A tyrosine flanked by a leucine and a glutamate marks one end of a largely helical binding site on our target, subunit S of a bacterial restriction endonuclease. Facing it is a 66-residue minibinder. The structures are computed, and so is every verdict on whether a change strengthens, weakens or preserves binding; nothing is measured.

Target sequence: MSKVKWGEYKLIDILKWQSQKEINPLHLSALEDINEKYYPFYGQSTLNNGIISYNRLTHNVLNNPNGKPTILIHSNNQNIVYLETPFYLKDGHGATSVLQCENLNRTNQMFIIAAIDKVIKEKFAYNHKATKIELKKTVIKLPTKNGKPDFDFMESFIAELEAQRIAELTAYLKVSGLDNCKLSGEEVQALQDYESLDFAEFDITDIFDVKNTSNILSSEIVENSGNIPYLCASSENNGVSSYITYDDHYLEKGDCIFIGGKTFVVSYQENDFFSNDSHNLALYLKTCDKSKSKHFYIATCLFKSLNHRYSWGNSISKTKIKNDKISLPMKDDRPNYDVMELLISAIQKLVIKDVVQYADRKIKATKVVTSQKTVSELGGIL

Starting binder: MDFEEFKEYVRRELKVDERKLDRFASRLRGLFEDINRIPISKEFRDLLFEIAVFIWKQNFKEFFEL

Folding the sequences together gives this model.
């Protein structure tokens, strides 16, 4: 990136506006043609990537019949959609921009759309719309070669980012022991036998030591100042809003179930952490032989059992949880941790099956792009 | 649960951007079908779906753009 030359480009100089056919949704049934294929019908909504429905309509209202790479930019909300299919478009008096260029493809569009989005989010709003006239004047910065956008660089850059992400995932799977997705005989048996197990209700405080966390207000931290997760009781990013350095007096021990007191977000926190609110709870298993699998099973059960009670304006607390119970498999009057671990291991293997297959496909595709294009360019960039 | 119910559960629990939900949910179709093939009660199958989403949230959410 630091050795790349940047050029400024008006959108009209790099993308070609296509004419568009638009349809009033009230006319869809009259336009139906059973001899046509189903194609997406787009509107300005962000729901479902802008797709209102799939329809088969008379050919004379079809846009992009050859399925060329296309970018849609909606005027009112600046929503940007990429597609490579024929499509129908909702009537909007020509407000949507329909954009193509010869070199556009699925890889380089990620770079180009990010560049467009960066500029138009700052320039346009509901009361200053991204009309065709305004978009044509809009200038974006792109990598340049010989006075033209460098599509090869953009593709190589995106491929390298994907390769780094997949390498991180692959390393995570290997270190975590998650690269085996074949069920063992014991795991199959645990699935088959589960419904015949004995169950009991357990007081949560008999299973866990429950602690209110300390608190650090978000105004008191420096974002990205260290390696320790700062939790904000959000379902986003496993609750982590930033990684910080702070006074160790406030450090909470990991290897616990974390419950957002006001939000009732339930997560497992493997590592030590800082917490944003003393209403949050950390639950520490009383058993000496702790494992992630025990925590995953019980965290699921905690959410399932208590979500109705605490999710709607009734915050959980250390006092309230003393009266709460959960139903768990039982053996010898204790939680049956062995069966919980087998079930989690079995489902975990099913979860990673498609993830591993996805990672393998991406590794192969990235090596092809990287070996063909990036070897000569990486020498200039690294 | 059926696939549309599973998709809505995933959207809610993983906070998937609605613009990306269909693409993301089709990636999980294989997981959905694997769990549905297990010959068990609806109640237990629903628990397995909830476990699967929790595991996905804990282990993989950070590696995917949602």
């Amino acid at each position: 990136m630091s050795k790349v030359k940047w050029g400024e480009y008006k959108l009209i100089d790099i993308l070609k506006w296509q004419s568009q056919k638009e349809i009033n949704p009230l006319h869809l049934s009259a336009l139906e043609d059973i001899n046509e294929k189903y194609y997406p019908f787009y509107g300005q909504s962000t729901l479902n990537n802008g797709i209102i429905s799939y329809n088969r309509l008379t050919h004379n209202v079809l846009n992009n019949p050859n399925g060329k790479p296309t970018i849609l930019i909606h005027s009112n909300n600046q929503n940007i959609v990429y597609l490579e299919t024929p499509f129908y478009l909702k009537d909007g008096h020509g407000a949507t921009s329909v954009l193509q260029c010869e070199n556009l493809n699925r890889t380089n569009q990620m770079f180009i759309i990010a560049a467009i989005d960066k500029v138009i989010k700052e320039k346009f709003a509901y009361n200053h719309k991204a009309t065709k006239i305004e978009l044509k004047k809009t200038v974006i910065k792109l990598p340049t070669k010989n006075g033209k956008p460098d599509f090869d660089f953009m593709e190589s850059f995106i491929a390298e980012l994907e390769a780094q992400r997949i390498a991180e995932l692959t390393a995570y799977l290997k270190v975590s022991g998650l690269d085996n997705c074949k069920l063992s005989g014991e795991e199959v048996q645990a699935l088959q036998d589960y419904e015949s197990l004995d169950f009991a209700e357990f007081d949560i405080t008999d299973i866990f030591d429950v602690k209110n966390t300390s608190n650090i207000l978000s105004s008191e931290i420096v974002e990205n100042s260290g390696n320790i997760p700062y939790l904000c009781a959000s379902s986003e990013n496993n609750g982590v809003s930033s990684y910080i350095t702070y006074d160790d007096h406030y450090l909470e021990k990991g290897d616990c179930i974390f419950i957002g007191g006001k939000t009732f977000v339930v997560s497992y926190q493997e590592n030590d952490f800082f917490s944003n609110d003393s209403h949050n709870l950390a639950l520490y298993l009383k058993t000496c032989d702790k494992s992630k699998s025990k925590h995953f099973y019980i965290a699921t059960c905690l959410f399932k059992s208590l979500n109705h009670r605490y999710s709607w304006g009734n915050s959980i607390s250390k006092t309230k949880i003393k009266n709460d119970k959960i139903s768990l498999p039982m053996k010898d009057d204790r939680p049956n941790y062995d069966v919980m671990e087998l079930l989690i291991s079995a489902i975990q293997k099913l979860v990673i099956k498609d993830v591993v297959q996805y990672a393998d496909r991406k590794i192969k595709a990235t090596k092809v792009v990287t070996s063909q294009k990036t070897v000569s360019e990486l020498g200039g960039i690294l | 649960m059926d696939f549309e119910e599973f998709k809505e559960y995933v959207r809610r629990e993983l906070k998937v951007d609605e613009r990306k939900l269909d693409r993301f949910a089709s990636r999980l179709r294989g997981l959905f079908e694997d769990i549905n093939r297990i010959p068990i009660s609806k109640e237990f199958r629903d628990l397995l779906f909830e476990i699967a989403v929790f595991i996905w949230k804990q282990n993989f959410k950070e590696f995917f753009e949602l």

That tyrosine is the target's Tyr194, and the binder's third helix lies across it and the neighbouring hydrophobic surface. Every replacement is made in the binder, and each mutant is built on, and compared with, the best design so far, the incumbent.

## Mutant 1: Leu48Tyr

Leu48, in the third helix, rests against the target's Leu191 and Ile347. True or false: Leu48Tyr would outperform the incumbent?

Prediction: False, it would underperform by a wide margin.

The model cannot place this mutant reliably, so there are no contacts to read. The larger ring may be hard to accommodate among the binder side chains currently around it.

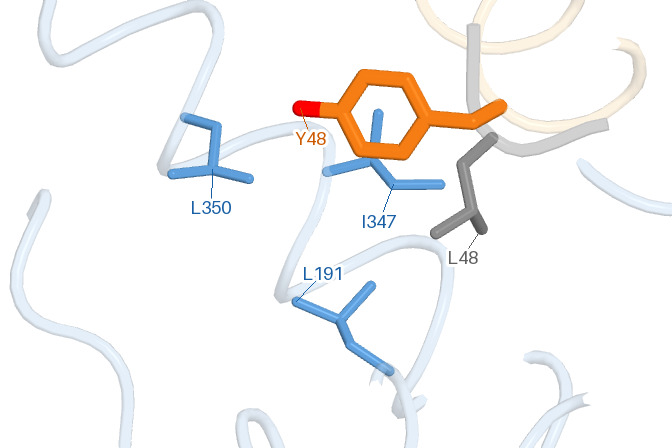
Leu48Tyr near the target's Leu191, Ile347 and Leu350, with the old side chain gray, the new one orange and target residues blue. Here and below, any dashes link polar atoms that lie close in one sampled model; the description keeps to bonds found in a majority of the models.

## Mutant 2: Glu13Gln

Glu13, in the first helix, leans on the target's Phe303. Should we prioritize Glu13Gln when choosing binders to make?

Prediction: Yes, binding is expected to rise.

Gln13 only grazes Phe303, so added contact is not the explanation. A neutral amide may be easier to hold beside an aromatic ring than a carboxylate, which prefers water. This mutant becomes the incumbent.

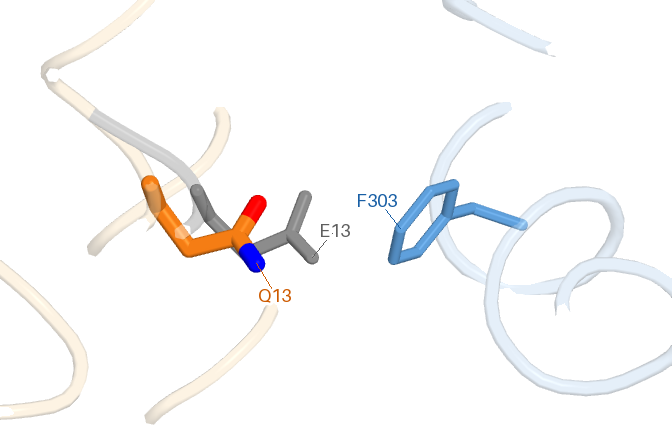
Glu13Gln beside the target's Phe303.

## Mutant 3: Leu66Val

Leu66, the binder's last residue, touches the target's Arg165 and Tyr358. Is it true that Leu66Val would leave binding unaffected?

Prediction: Yes, essentially unaffected.

Val66 settles against the target's Leu161 and Glu162, while binder Phe63 picks up the target's Arg165. The tail seems to trade one set of contacts for a comparable one. The incumbent stays.

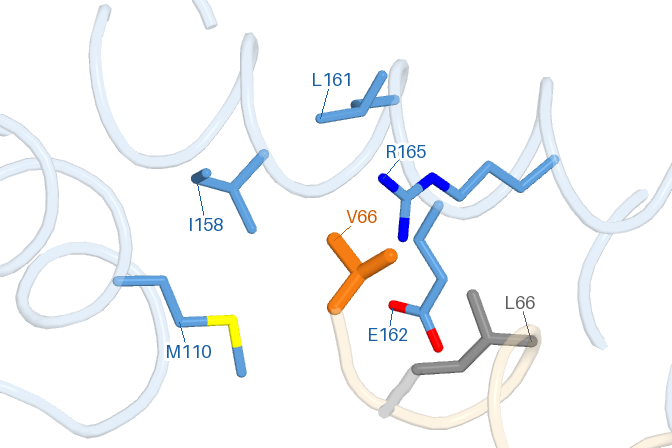
Leu66Val, with the old binder laid onto the new pose, near the target's Leu161, Glu162 and Arg165.

## Mutant 4: Arg27Lys, Ala52Gln, Gln58Phe, Leu66Ile

Arg27, in the second helix, forms a salt bridge with the target's Asp354. In the third, Ala52 brushes the target's Ile347 and Val351, and Gln58 hydrogen-bonds to the target's Asn238 and Tyr268 backbone. Leu66 meets the target's Arg165 and Tyr358. Where should a mutant with all four replacements rank?

Prediction: Far below the incumbent.

No dependable complex emerges. Phenylalanine cannot make the hydrogen bonds of Gln58, and glutamine may crowd the space at position 52, but neither suspect is tested alone.

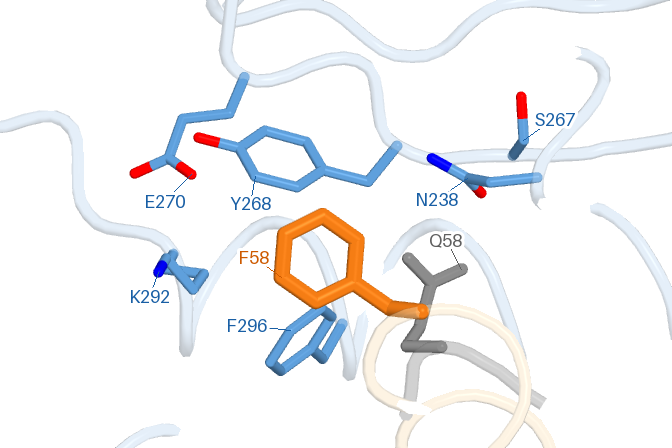
Gln58Phe near the target's Asn238, Tyr268 and Phe296.

## Mutant 5: Glu50Thr

Glu50, in the third helix, forms a salt bridge with the target's Lys304. Were the binder to carry Glu50Thr, how would it fare?

Prediction: Likely worse than the incumbent.

Thr50 touches the target's Thr300 and Lys304 but has no charge to pair with the lysine. Binder Arg27 also loses its bridge to the target's Asp354. New contacts elsewhere apparently fail to compensate, and Glu50 is kept.

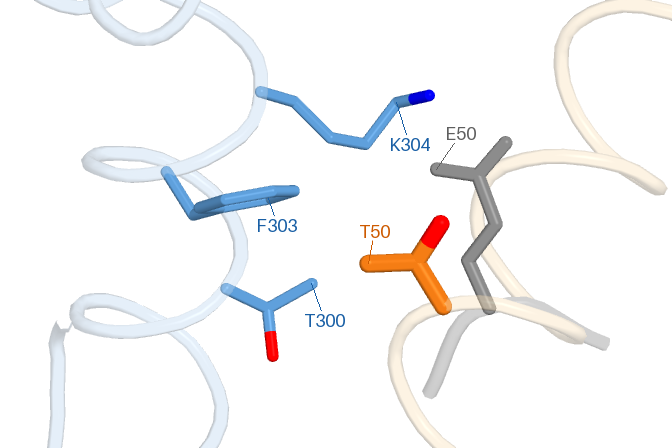
Glu50Thr beside the target's Thr300, Phe303 and Lys304.

## Mutant 6: Ile38Thr

Ile38, in the loop before the third helix, lies against the target's Leu191. True or false: Ile38Thr would bind better than the incumbent?

Prediction: False, it would do much worse.

Thr38 makes no lasting contact with the target. Threonine keeps isoleucine's branching but is shorter and more polar, so it probably fails to cover the leucine. Ile38 stays.

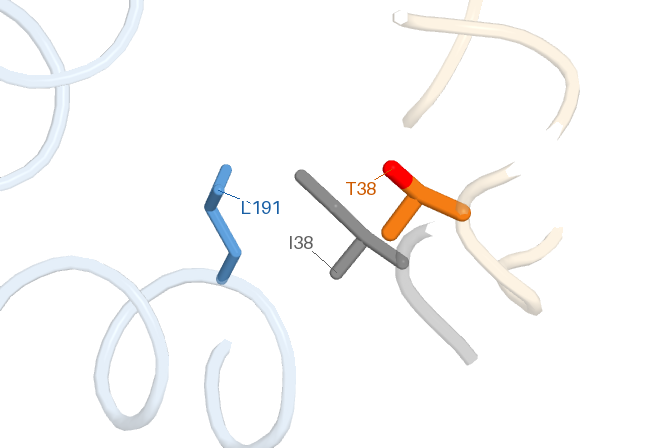
Ile38Thr next to the target's Leu191.

## Mutant 7: Leu66Phe

The terminal Leu66 still sits against the target's Arg165 and Tyr358. Does Leu66Phe deserve priority?

Prediction: No particular reason; computed binding is about the same.

Phe66 finds no stable partner, and binder Phe63 loses the target's Leu169. With both a smaller and a larger side chain tolerated, this position seems to contribute little by itself. The incumbent is unchanged.

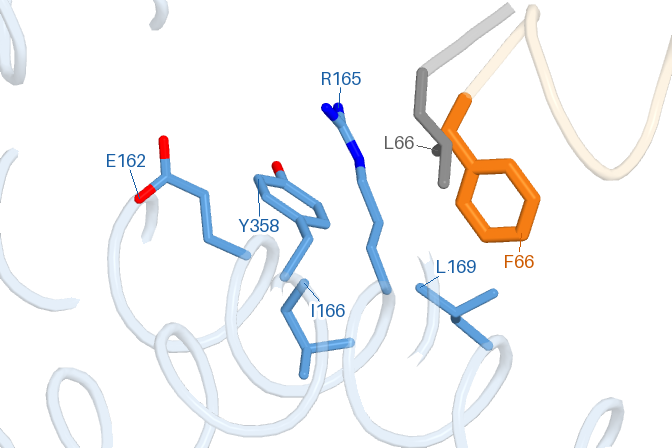
Leu66Phe near the target's Arg165, Leu169 and Tyr358.

## Mutant 8: Arg19Ile, Arg23Met, Arg27Asn, Phe44Leu

Along the second helix, Arg19 skims the target's Asn49, Ile80 and Tyr82, Arg23 skims its Glu162, and Arg27 pairs with its Asp354. Phe44, in the third helix, covers the target's Leu191, Tyr194 and Glu195. Would these four replacements leave binding unaffected?

Prediction: No, binding would drop sharply.

Ile19 and Met23 make only glancing contacts, and Leu44 meets the target's Tyr194, Glu195 and Phe199. Asn27 touches the target's Asp354 without a salt bridge, and binder Asp34 now lies close to that same negative charge. Removing three arginines may upset the charge balance, though no single replacement can be blamed.

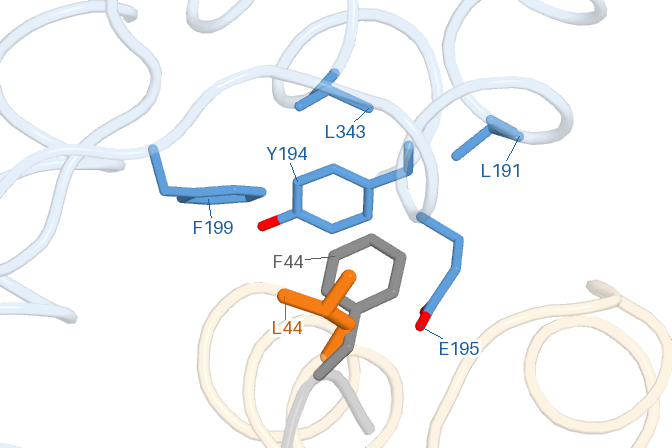
Phe44Leu near the target's Tyr194, Glu195 and Phe199.

## Mutant 9: Arg19Gln, Ile35Gln, Phe44Leu, Ile51Thr

Arg19 and Phe44 start from the contacts just described. Ile35, in the second helix, grazes the target's Leu350, while Ile51, in the third, nestles among the target's Tyr297, Thr300, Ile344 and Ile347. How should this mutant be ranked against the incumbent?

Prediction: Far below it.

Its position on the target is too uncertain to interpret. A small polar threonine in the mostly hydrophobic pocket at position 51 is a plausible cause, but the other replacements may share responsibility.

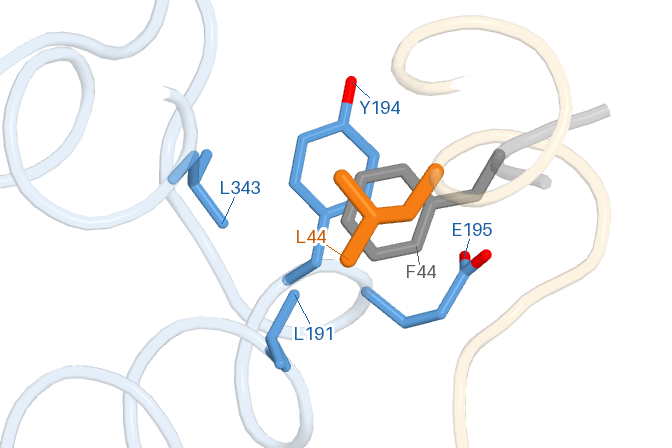
Phe44Leu near the target's Leu191, Tyr194 and Glu195.

## Mutant 10: Leu28Glu

Leu28, in the second helix, has no consistent contact with the target. How would a binder carrying Leu28Glu fare?

Prediction: Likely worse than the incumbent.

Glu28 brushes the target's Leu350 and Val351, nonpolar neighbours that offer a carboxylate nothing, and binder Arg27 loses its salt bridge to the target's Asp354. The leucine may also support the binder's own fold, and it stays.

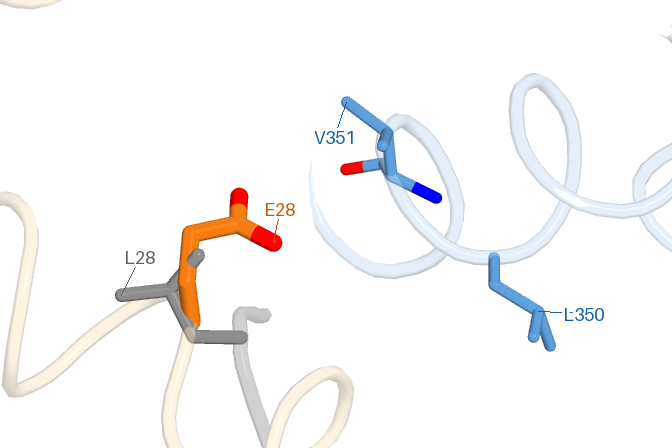
Leu28Glu near the target's Leu350 and Val351.

## Mutant 11: Lys15Arg

Lys15, in the loop after the first helix, lightly touches the target's Ser235 and Glu236. True or false: Lys15Arg would beat the incumbent?

Prediction: False, the two would roughly tie.

Arg15 hydrogen-bonds to the target's Ser235 and lies against its Glu236. Such a bond between loops may merely replace one to water, so the extra contact need not help. Lys15 remains.

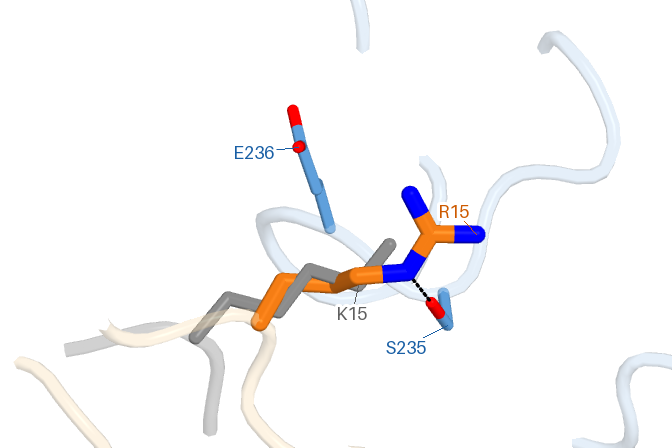
Lys15Arg beside the target's Ser235 and Glu236.

## Mutant 12: Phe44Arg

Phe44 rests on the target's Leu191, Tyr194 and Glu195. Should we put Phe44Arg high on the list to make?

Prediction: Yes, modelled binding rises.

Arg44 lies along the target's Tyr194, Glu195 and Phe199. Binder Ile40 and Leu48 both gain contact with the target's Tyr194, while binder Leu47 loosens its hold. Arginine's long stem can cover aromatic rings, and its charge plausibly suits the nearby glutamate, although no salt bridge appears. This is the new incumbent.

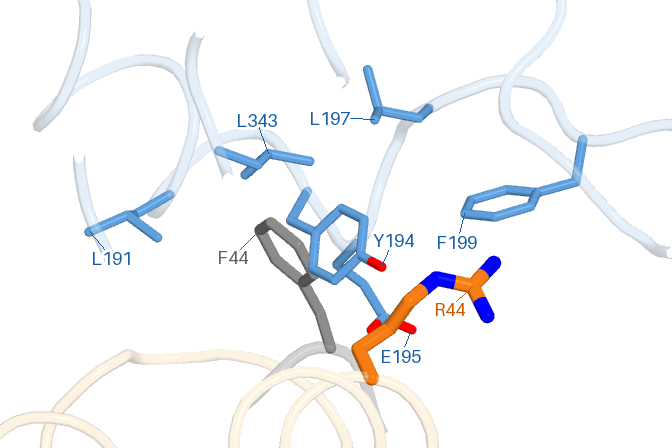
Phe44Arg among the target's Tyr194, Glu195 and Phe199.

## Mutant 13: Leu47Met, Leu48Tyr, Glu62Val, Leu66Val

Leu47, in the third helix, just reaches the target's Tyr194, Tyr297, Thr300 and Lys304, and Leu48 contacts its Tyr194 and Ile347. Glu62, in the fourth helix, has no regular partner, and Leu66 touches the target's Arg165 and Tyr358. Is it true that these replacements together would leave binding unaffected?

Prediction: No, binding would rise.

Met47 sits firmly on the target's Tyr194, Tyr297 and Thr300. Tyr48 fits among the target's Leu191, Tyr194, Leu343 and Ile347 and hydrogen-bonds to the Leu191 backbone. Val62 reaches the target's Tyr172, and Val66 its Leu169 and Tyr358. Binder Glu50 loses its salt bridge to the target's Lys304, which is evidently not indispensable.

Why is Leu48Tyr tolerated now? Flexible Arg44 and Met47 may leave room that Phe44 and Leu47 did not. The gain belongs to the whole set, and all four replacements pass into the incumbent.

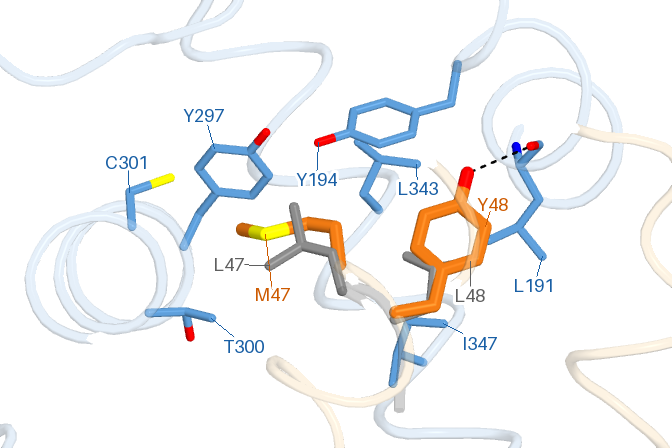
Leu48Tyr and Leu47Met among the target's Leu191, Tyr194, Tyr297, Thr300 and Ile347.

## Mutant 14: Arg44Glu, Phe54Tyr, Lys61Arg, Glu65Asp

Arg44 now hydrogen-bonds to the backbone of the target's Tyr194, beside Glu195. Phe54, in the third helix, contacts the target's Ser267, Phe296 and Ala299. In the fourth, Lys61 grazes the target's Asn237, and beyond it the backbone of Glu65 hydrogen-bonds to the target's Arg165. Where does this mutant rank?

Prediction: Well below the incumbent, by a large margin.

Glu44 loses the backbone bond and brings a like charge to the target's Glu195, which also loses a hydrogen bond from binder Ser41. Tyr54 gains a bond to the target's Tyr268 backbone, Arg61 finds no steady partner, and Asp65 hardly reaches the target's Arg165. Repulsion at position 44 is a reasonable but unisolated explanation.

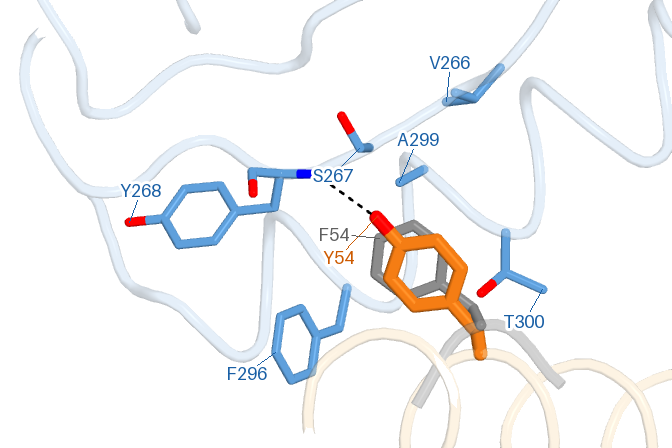
Phe54Tyr near the target's Tyr268, Phe296 and Ala299.

## What does this target want?

The best design is mutant 13, carrying Glu13Gln, Phe44Arg, Leu47Met, Leu48Tyr, Glu62Val and Leu66Val. It is predicted to bind far better than the starting binder, with a confidently modelled interface.

Final binder: MDFEEFKEYVRRQLKVDERKLDRFASRLRGLFEDINRIPISKERRDMYFEIAVFIWKQNFKVFFEV

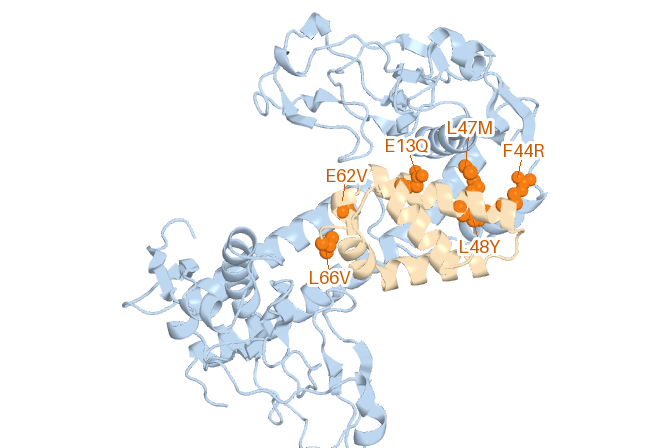
The final complex, with the target pale blue, the binder pale orange and side chains that differ from the start as orange spheres.

The predictions favor a largely hydrophobic third helix on the binder. Met47, Tyr48, Ile51, Phe54 and Ile55 cover the target from Tyr194 through Ile347 to Phe296, and Gln58 adds hydrogen bonds at the far end. Support for the last four comes from contacts and combined mutants, not single replacements. Tyrosine at 48 is favored only with altered neighbours.

Around that helix, the predictions favor binder Ile38 on the target's Leu191, Arg44 beside its Tyr194 and Glu195, neutral Gln13 by its Phe303, and Glu50 over threonine near its Lys304. Binder positions 15 and 66 tolerate the replacements tried.

They disfavor threonine at binder position 38 and glutamate at 28. More tentatively, they warn against an acid at 44, a polar residue at 51, losing the amide at 58, and stripping the second helix of its arginines.